Researcher: The binder covers a surface of strands and loops on a Brassicaceae beta-1,3-N-acetylglucosaminyltransferase family protein, where hydrophobic side chains lie among polar and charged ones.

The target, possibly one domain of the protein, is: MASHKLICLVIFFAFITQGYGCEELTLTQSKTGKMVQNKPEWEVKVTNSCPCQFLNTRLSCTGFKSVTPVEISVLAKPTSGDDACLLNNGLIISKNENLSFKYVWDTSYDFKIIYTDINCS

The starting minibinder, 88 residues long, is: HNYRVSLEQEGENEWAITVDYDDGSELIIHIVYQPPNPYTPPILNLFAILYDNPPREAVDEVLKEFVEELRKKLPEDVKITLDEFEPV

Co-folded model of the target and the binder:
């Protein structure tokens, strides 16, 4: 009975520390400093700093444009006209792996991860 | 349609089947196996990537036959997914 408030505090601290979990790929984007056809080149970097594996990862790409081709093994669009582009051929992105792609357009595109399968062992 | 087929392993649970058509176009099927866990069945994901506009009917024929054969040979609890892609 004397421990009820202490137990609640311990659970609260355990919950706070467990909220330190890592369940997301990180997307960052920056200019490379290169210009092509008078448009800036952008680099999107995808990083997995989590102990989990990510696969079947889809990025938003509706209305995405580039005057230079994007490496298809890194980003591909569905033939169905859905604008959920496939990252990394759907293959596994393991802990500490990263990948990147570049595109050229007047403004950056705001890519979002809209789906991914997560395998944490 | 005539084509050549090859298989490569890309990782522990990852493979690629490459289908090369006579016109120089290509279909690559990337395959990922997700083992079961207490909450999910086993999953076999198929990601078909179309290079250089292979004929639609040729792609449909290969994919249909491949998925049908997989279904016959895999246990019923294995889920199979298929999605198609092309250059952005």
């Amino acid at each position: 009975m004397a421990s009820h408030k202490l137990i609640c505090l311990v659970i609260f601290f355990a919950f706070i520390t467990q909220g330190y979990g890592c369940e997301e790929l990180t997307l960052t984007q920056s200019k490379t400093g290169k210009m092509v056809q008078n448009k800036p080149e952008w680099e999107v970097k995808v990083t997995n700093s989590c102990p989990c594996q990510f696969l079947n990862t889809r990025l938003s790409c509706t209305g995405f444009k580039s005057v230079t081709p994007v490496e298809i093994s890194v980003l591909a669009k569905p033939t169905s006209g859905d604008d959920a582009c496939l990252l990394n051929n759907g293959l596994i992105i393991s802990k500490n792996e990263n990948l990147s792609f570049k595109y050229v357009w007047d403004t950056s595109y705001d890519f979002k991860i809209i789906y991914t399968d997560i395998n944490c062992s | 349609h005539n084509y050549r087929v090859s298989l490569e392993q890309e990782g522990e649970n990852e493979w690629a089947i490459t289908v090369d058509y006579d016109d120089g176009s290509e279909l690559i099927i990337h395959i990922v196996y997700q083992p079961p866990n207490p909450y999910t069945p086993p999953i076999l994901n198929l990601f078909a990537i179309l290079y250089d506009n292979p004929p639609r009917e040729a792609v449909d024929e290969v994919l249909k036959e491949f998925v049908e054969e997989l279904r016959k040979k895999l246990p019923e609890d294995v889920k199979i997914t298929l999605d198609e892609f092309e250059p952005v």

How should I read the outcome of each edit to the binder?

Modeller: As a comparison with the current lead, the best design so far. All structures and binding changes are computed, with no measurement to confirm them.

Researcher: What does D to N at position 83 do?

Modeller: Predicted affinity is lower. D83, on the binder's fifth strand, forms a salt bridge with target R58, whereas asparagine only grazes it. The two side chains are similar in size, so the lost charge is the likely cause.

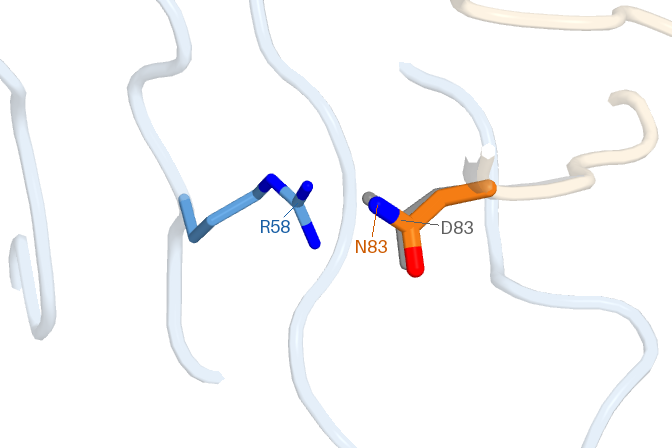
D to N at position 83 beside target R58, with the old side chain gray, the new one orange and the target blue. Dashes in these pictures mark polar contacts in a single prediction; the text counts only contacts that most of the models share.

Researcher: And H to R at position 30, with V to I at position 32?

Modeller: Computed binding goes down sharply. On the third strand, H30 hydrogen-bonds to target N89, and V32 rests against target L55, L91 and I92. The edited binder has no reliable placement. Larger side chains may crowd this patch, but neither edit can be blamed alone.

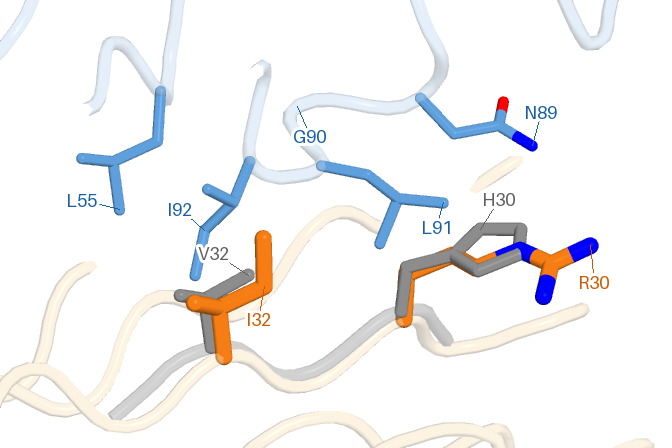
H to R at position 30 and V to I at position 32, near target L55, N89, L91 and I92.

Researcher: What about F to M at position 85?

Modeller: That design scores far below the current lead. F85, on the fifth strand, lies against target R58, A76, K77, P78 and L86. With methionine the binding arrangement is uncertain, suggesting that a flexible hydrophobic chain cannot replace the broad ring.

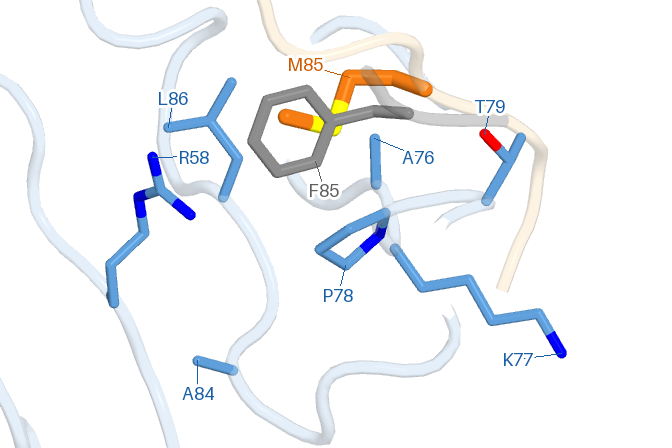
F to M at position 85, among target R58, A76, K77, P78 and L86.

Researcher: I to T at position 49?

Modeller: Predicted affinity is much lower. I49, on the fourth strand, makes a hydrophobic contact with target I72. Threonine, smaller and polar, probably covers that residue poorly, though there is no dependable complex to inspect.

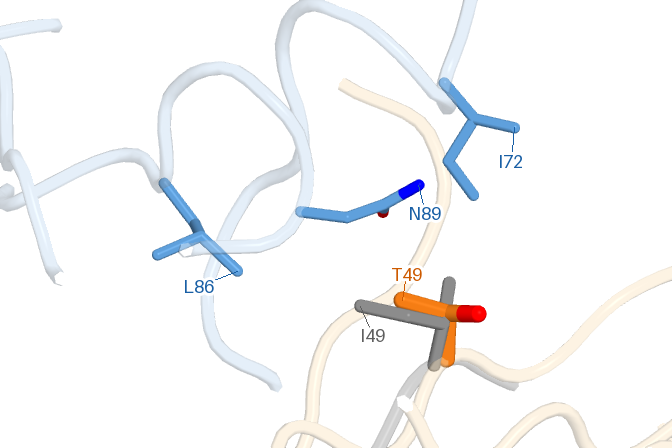
I to T at position 49, with target I72, L86 and N89.

Researcher: How does F to S at position 85 fare?

Modeller: Far below the current lead, with no trustworthy placement. Serine's short polar side chain would presumably leave empty most of the space the ring fills between target R58, P78 and L86.

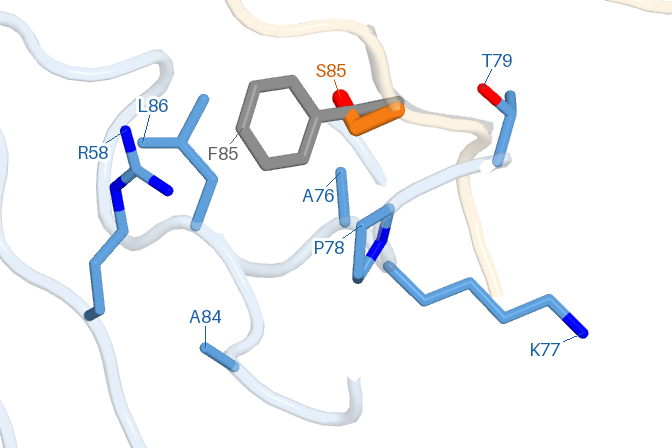
F to S at position 85, laid onto the earlier design's pose, near target R58, P78 and L86.

Researcher: E to I at position 84?

Modeller: Computed binding goes up, and this becomes the current lead. Both residues pair their fifth-strand backbone with that of target T79. Glutamate's side-chain hydrogen bond and packing with T79 give way to another hydrogen bond from the binder's backbone. Beta-branched residues such as isoleucine favor strands, so the edit may steady this pairing.

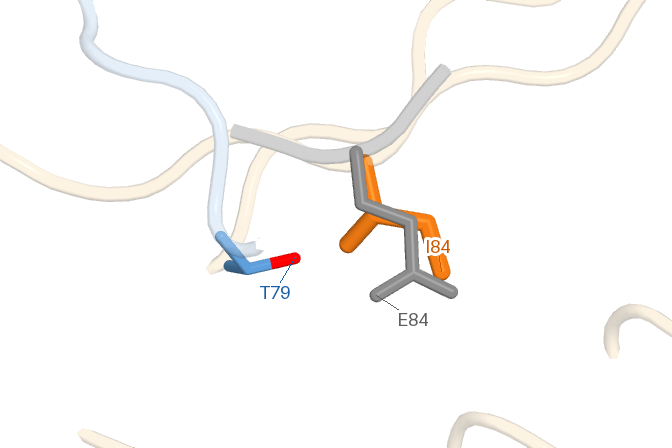
E to I at position 84, beside target T79.

Researcher: What happens with F to I at position 47?

Modeller: Predicted affinity is far lower. F47, on the fourth strand, spreads over target N56, L86, N89 and G90. With isoleucine the complex cannot be placed with confidence; a compact, branched side chain probably cannot span what a flat ring does.

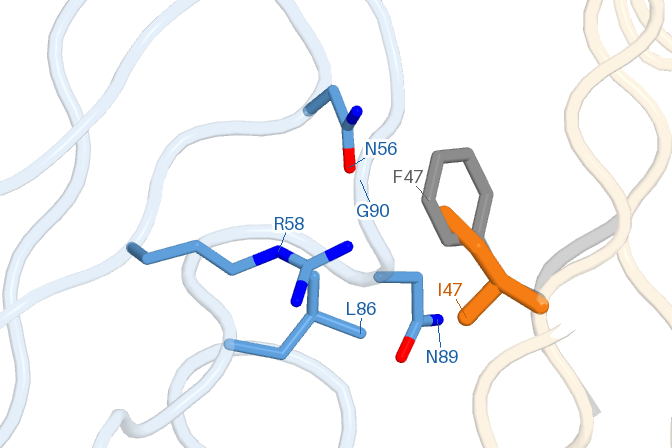
F to I at position 47, facing target N56, L86, N89 and G90.

Researcher: Q to K at position 34, together with P to E at position 87?

Modeller: The pair scores below the current lead. Q34, on the third strand, touches target L55 and hydrogen-bonds to target D117; lysine hardly engages either, despite its charge complementing D117. In the binder's tail, P87 rests on target I72, which glutamate only brushes. Either loss could be responsible.

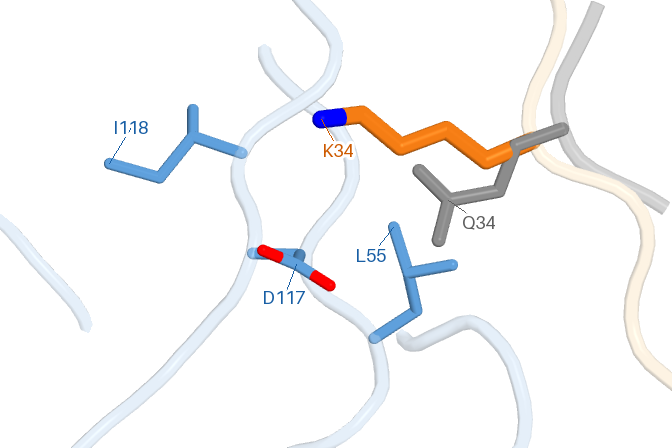
Q to K at position 34, with target L55, D117 and I118.

Researcher: And F to I at position 85?

Modeller: Computed binding goes down steeply, and the placement is again unreliable. Isoleucine is hydrophobic and suits strands, yet fares like methionine and serine. The site around target P78 and L86 seems to need the ring's size and shape.

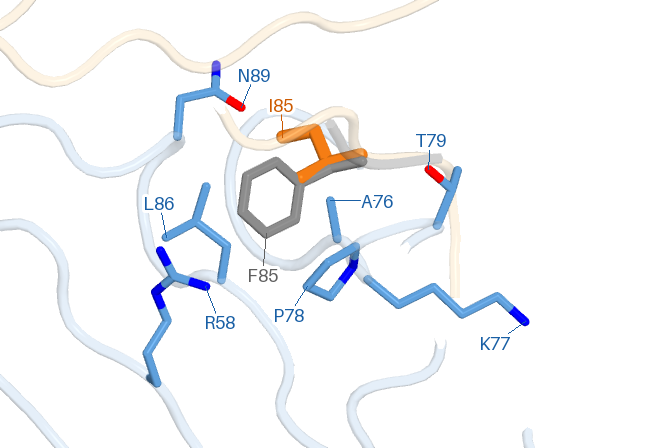
F to I at position 85, among target R58, A76, K77, P78 and L86.

Researcher: D to E at position 83?

Modeller: Predicted affinity is higher, so E83 joins I84 in the current lead. The salt bridge to target R58 remains, while binder H30 gains contact with target L91 and binder I84 with target T79. The longer acid may keep the charge pair while letting the surfaces settle together.

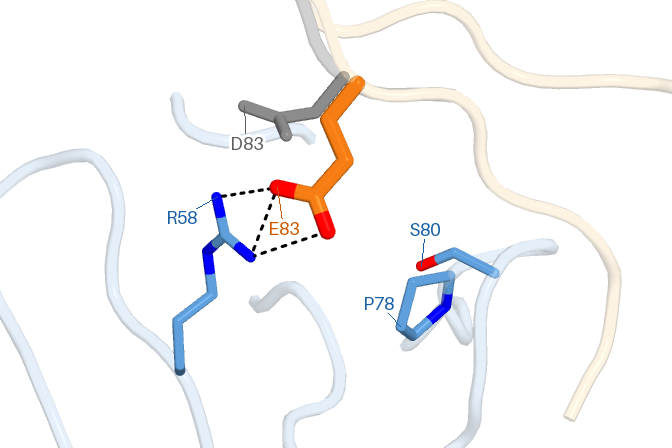
D to E at position 83, near target R58, P78 and S80.

Researcher: Y to F at position 21, plus P to A at position 87?

Modeller: The design scores about level with the current lead, and neither edit is kept. Position 21, on the second strand, has no consistent target contact with either ring. A87 only skims target I72 and K77, and binder I84 loses its packing against target T79, with no evident net cost.

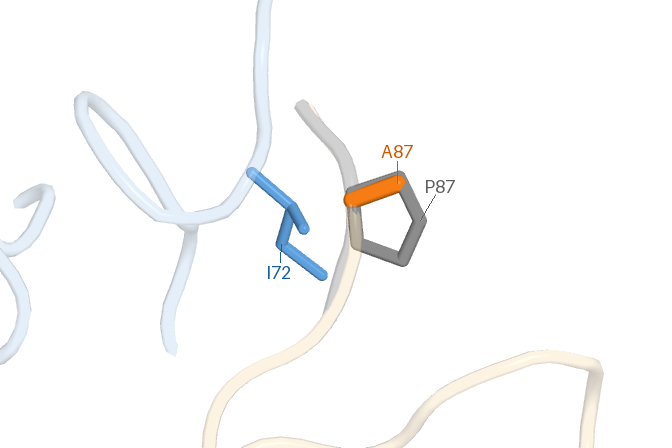
P to A at position 87, beside target I72.

Researcher: F to L at position 66, plus P to A at position 87?

Modeller: This scores above the current lead, and both edits carry forward. Position 66, in the binder's helix, makes no lasting target contact before or after, and alanine again loosens the contact proline has with target I72. The contacts don't explain the gain, and neither edit appears alone.

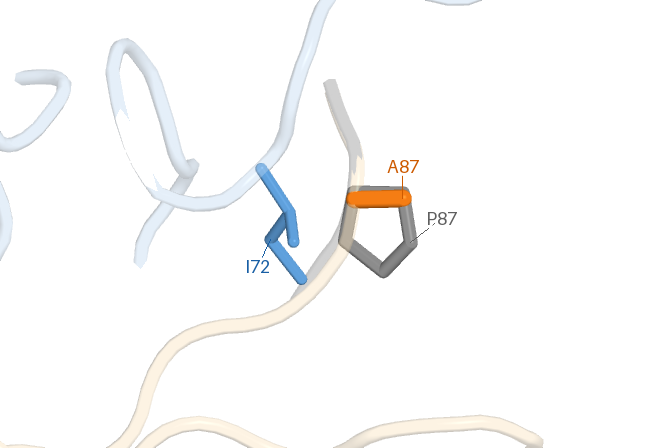
P to A at position 87, shown with target I72.

Researcher: What about E to Q at position 83?

Modeller: Computed binding goes down a long way. The salt bridge to target R58 becomes a hydrogen bond, and binder I84 loses a backbone hydrogen bond to target T79. Removing a like charge near target D82 does not compensate. As with asparagine, a neutral amide appears a poor substitute for an acid.

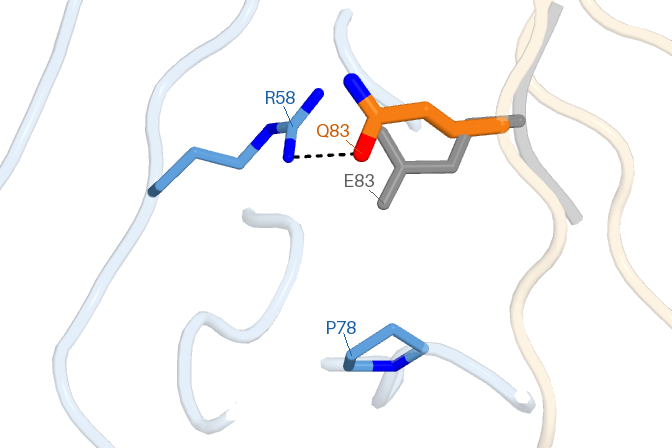
E to Q at position 83, near target R58 and P78.

Researcher: I to V at position 84?

Modeller: Predicted affinity is essentially unchanged, so I84 stays. Valine keeps the same backbone hydrogen bonds and packing with target T79. It is also beta-branched, which fits the idea that strand geometry matters here.

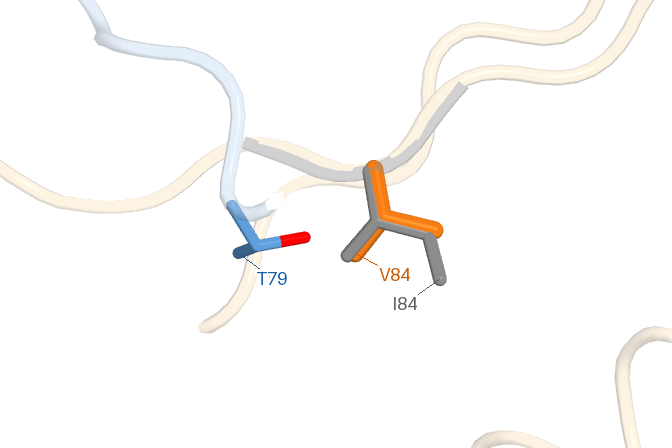
I to V at position 84, beside target T79.

Researcher: V to Q at position 88?

Modeller: It scores far below the current lead. V88, at the binder's tip, nestles among target F64, V70, L75 and A76. Glutamine lies against target A76 and K77 instead, probably because its amide suits that hydrophobic pocket poorly. Binder I49 also shifts from target I72 to N89, and binder F47 and I84 lose their packing with target N89 and T79, respectively.

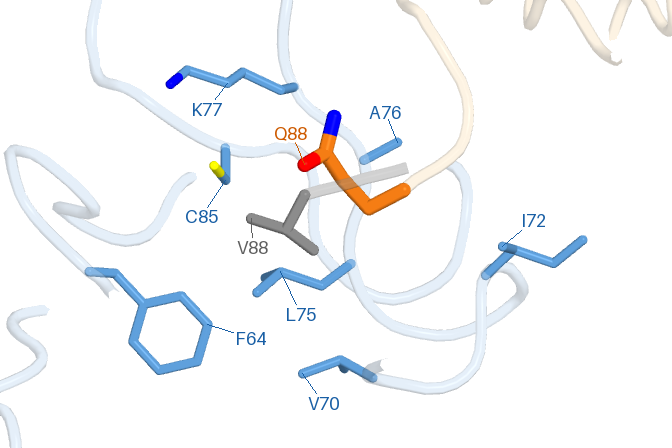
V to Q at position 88, among target F64, V70, L75, A76 and K77.

Researcher: A to D at position 87?

Modeller: Computed binding holds about steady, and A87 stays. Aspartate rests against target I72, which alanine scarcely reaches, so contact from this tail position seems to count for little.

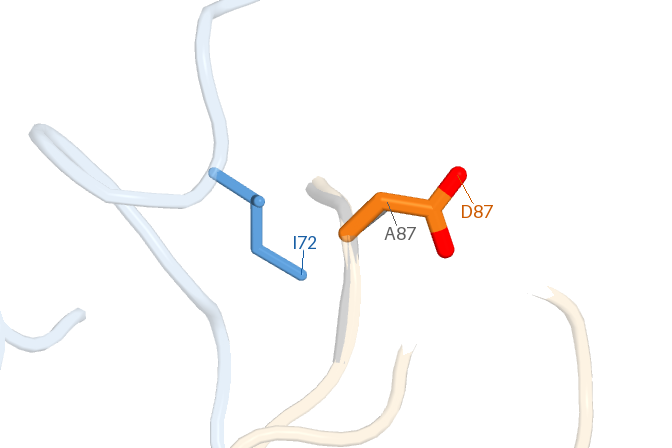
A to D at position 87, beside target I72.

Researcher: F to H at position 47?

Modeller: Predicted affinity is lower. Histidine still lies against target L86 and G90, and hydrogen-bonds to target N56 and the backbone of N89. Binder N45 gains a hydrogen bond to target N56, while binder V32 loses contact with target L55. The new bonds apparently do not repay the lost hydrophobic cover, though keeping a flat ring may explain why the drop is smaller than with isoleucine.

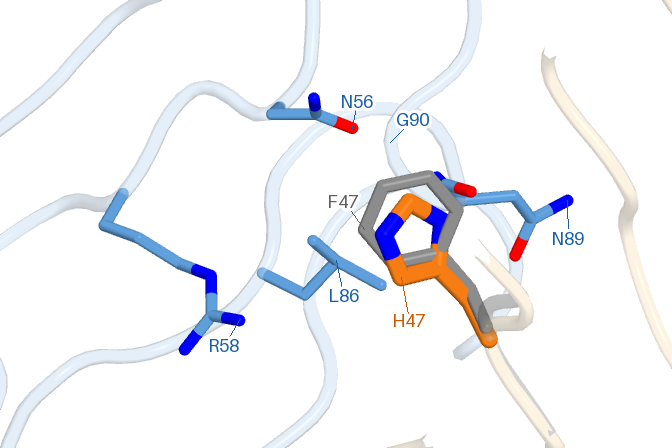
F to H at position 47, facing target N56, L86, N89 and G90.

Researcher: Which design is best overall?

Modeller: The one with F to L at position 66, D to E at position 83, E to I at position 84 and P to A at position 87. It scores far above the start, and its interface is predicted with confidence.

Its sequence is: HNYRVSLEQEGENEWAITVDYDDGSELIIHIVYQPPNPYTPPILNLFAILYDNPPREAVDEVLKELVEELRKKLPEDVKITLEIFEAV

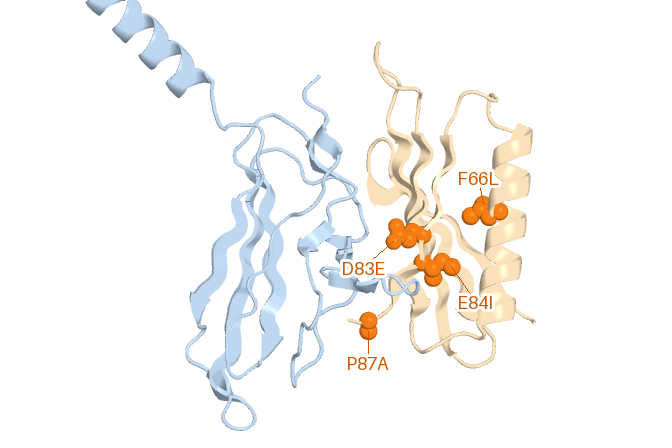
The whole final complex, with the target pale blue, the binder pale orange and the side chains that differ from the start as orange spheres.

Researcher: So what does this target want from a binder?

Modeller: The predictions favor a strand that pairs its backbone with target K77 and T79. Along it, they favor an acid at binder position 83, preferably glutamate, facing target R58; isoleucine or valine at 84; and phenylalanine at 85. They also favor hydrophobic cover from binder F47 over target L86 and G90, binder I49 on target I72, and binder V88 in the pocket by target F64 and L75.

Binder H30, V32 and Q34 are worth keeping, though the evidence comes only from paired edits, while position 87 is more tolerant. The edits to avoid, by these predictions, are neutralizing position 83, replacing the phenyl ring at 47 or 85, and putting polar side chains at 49 or 88.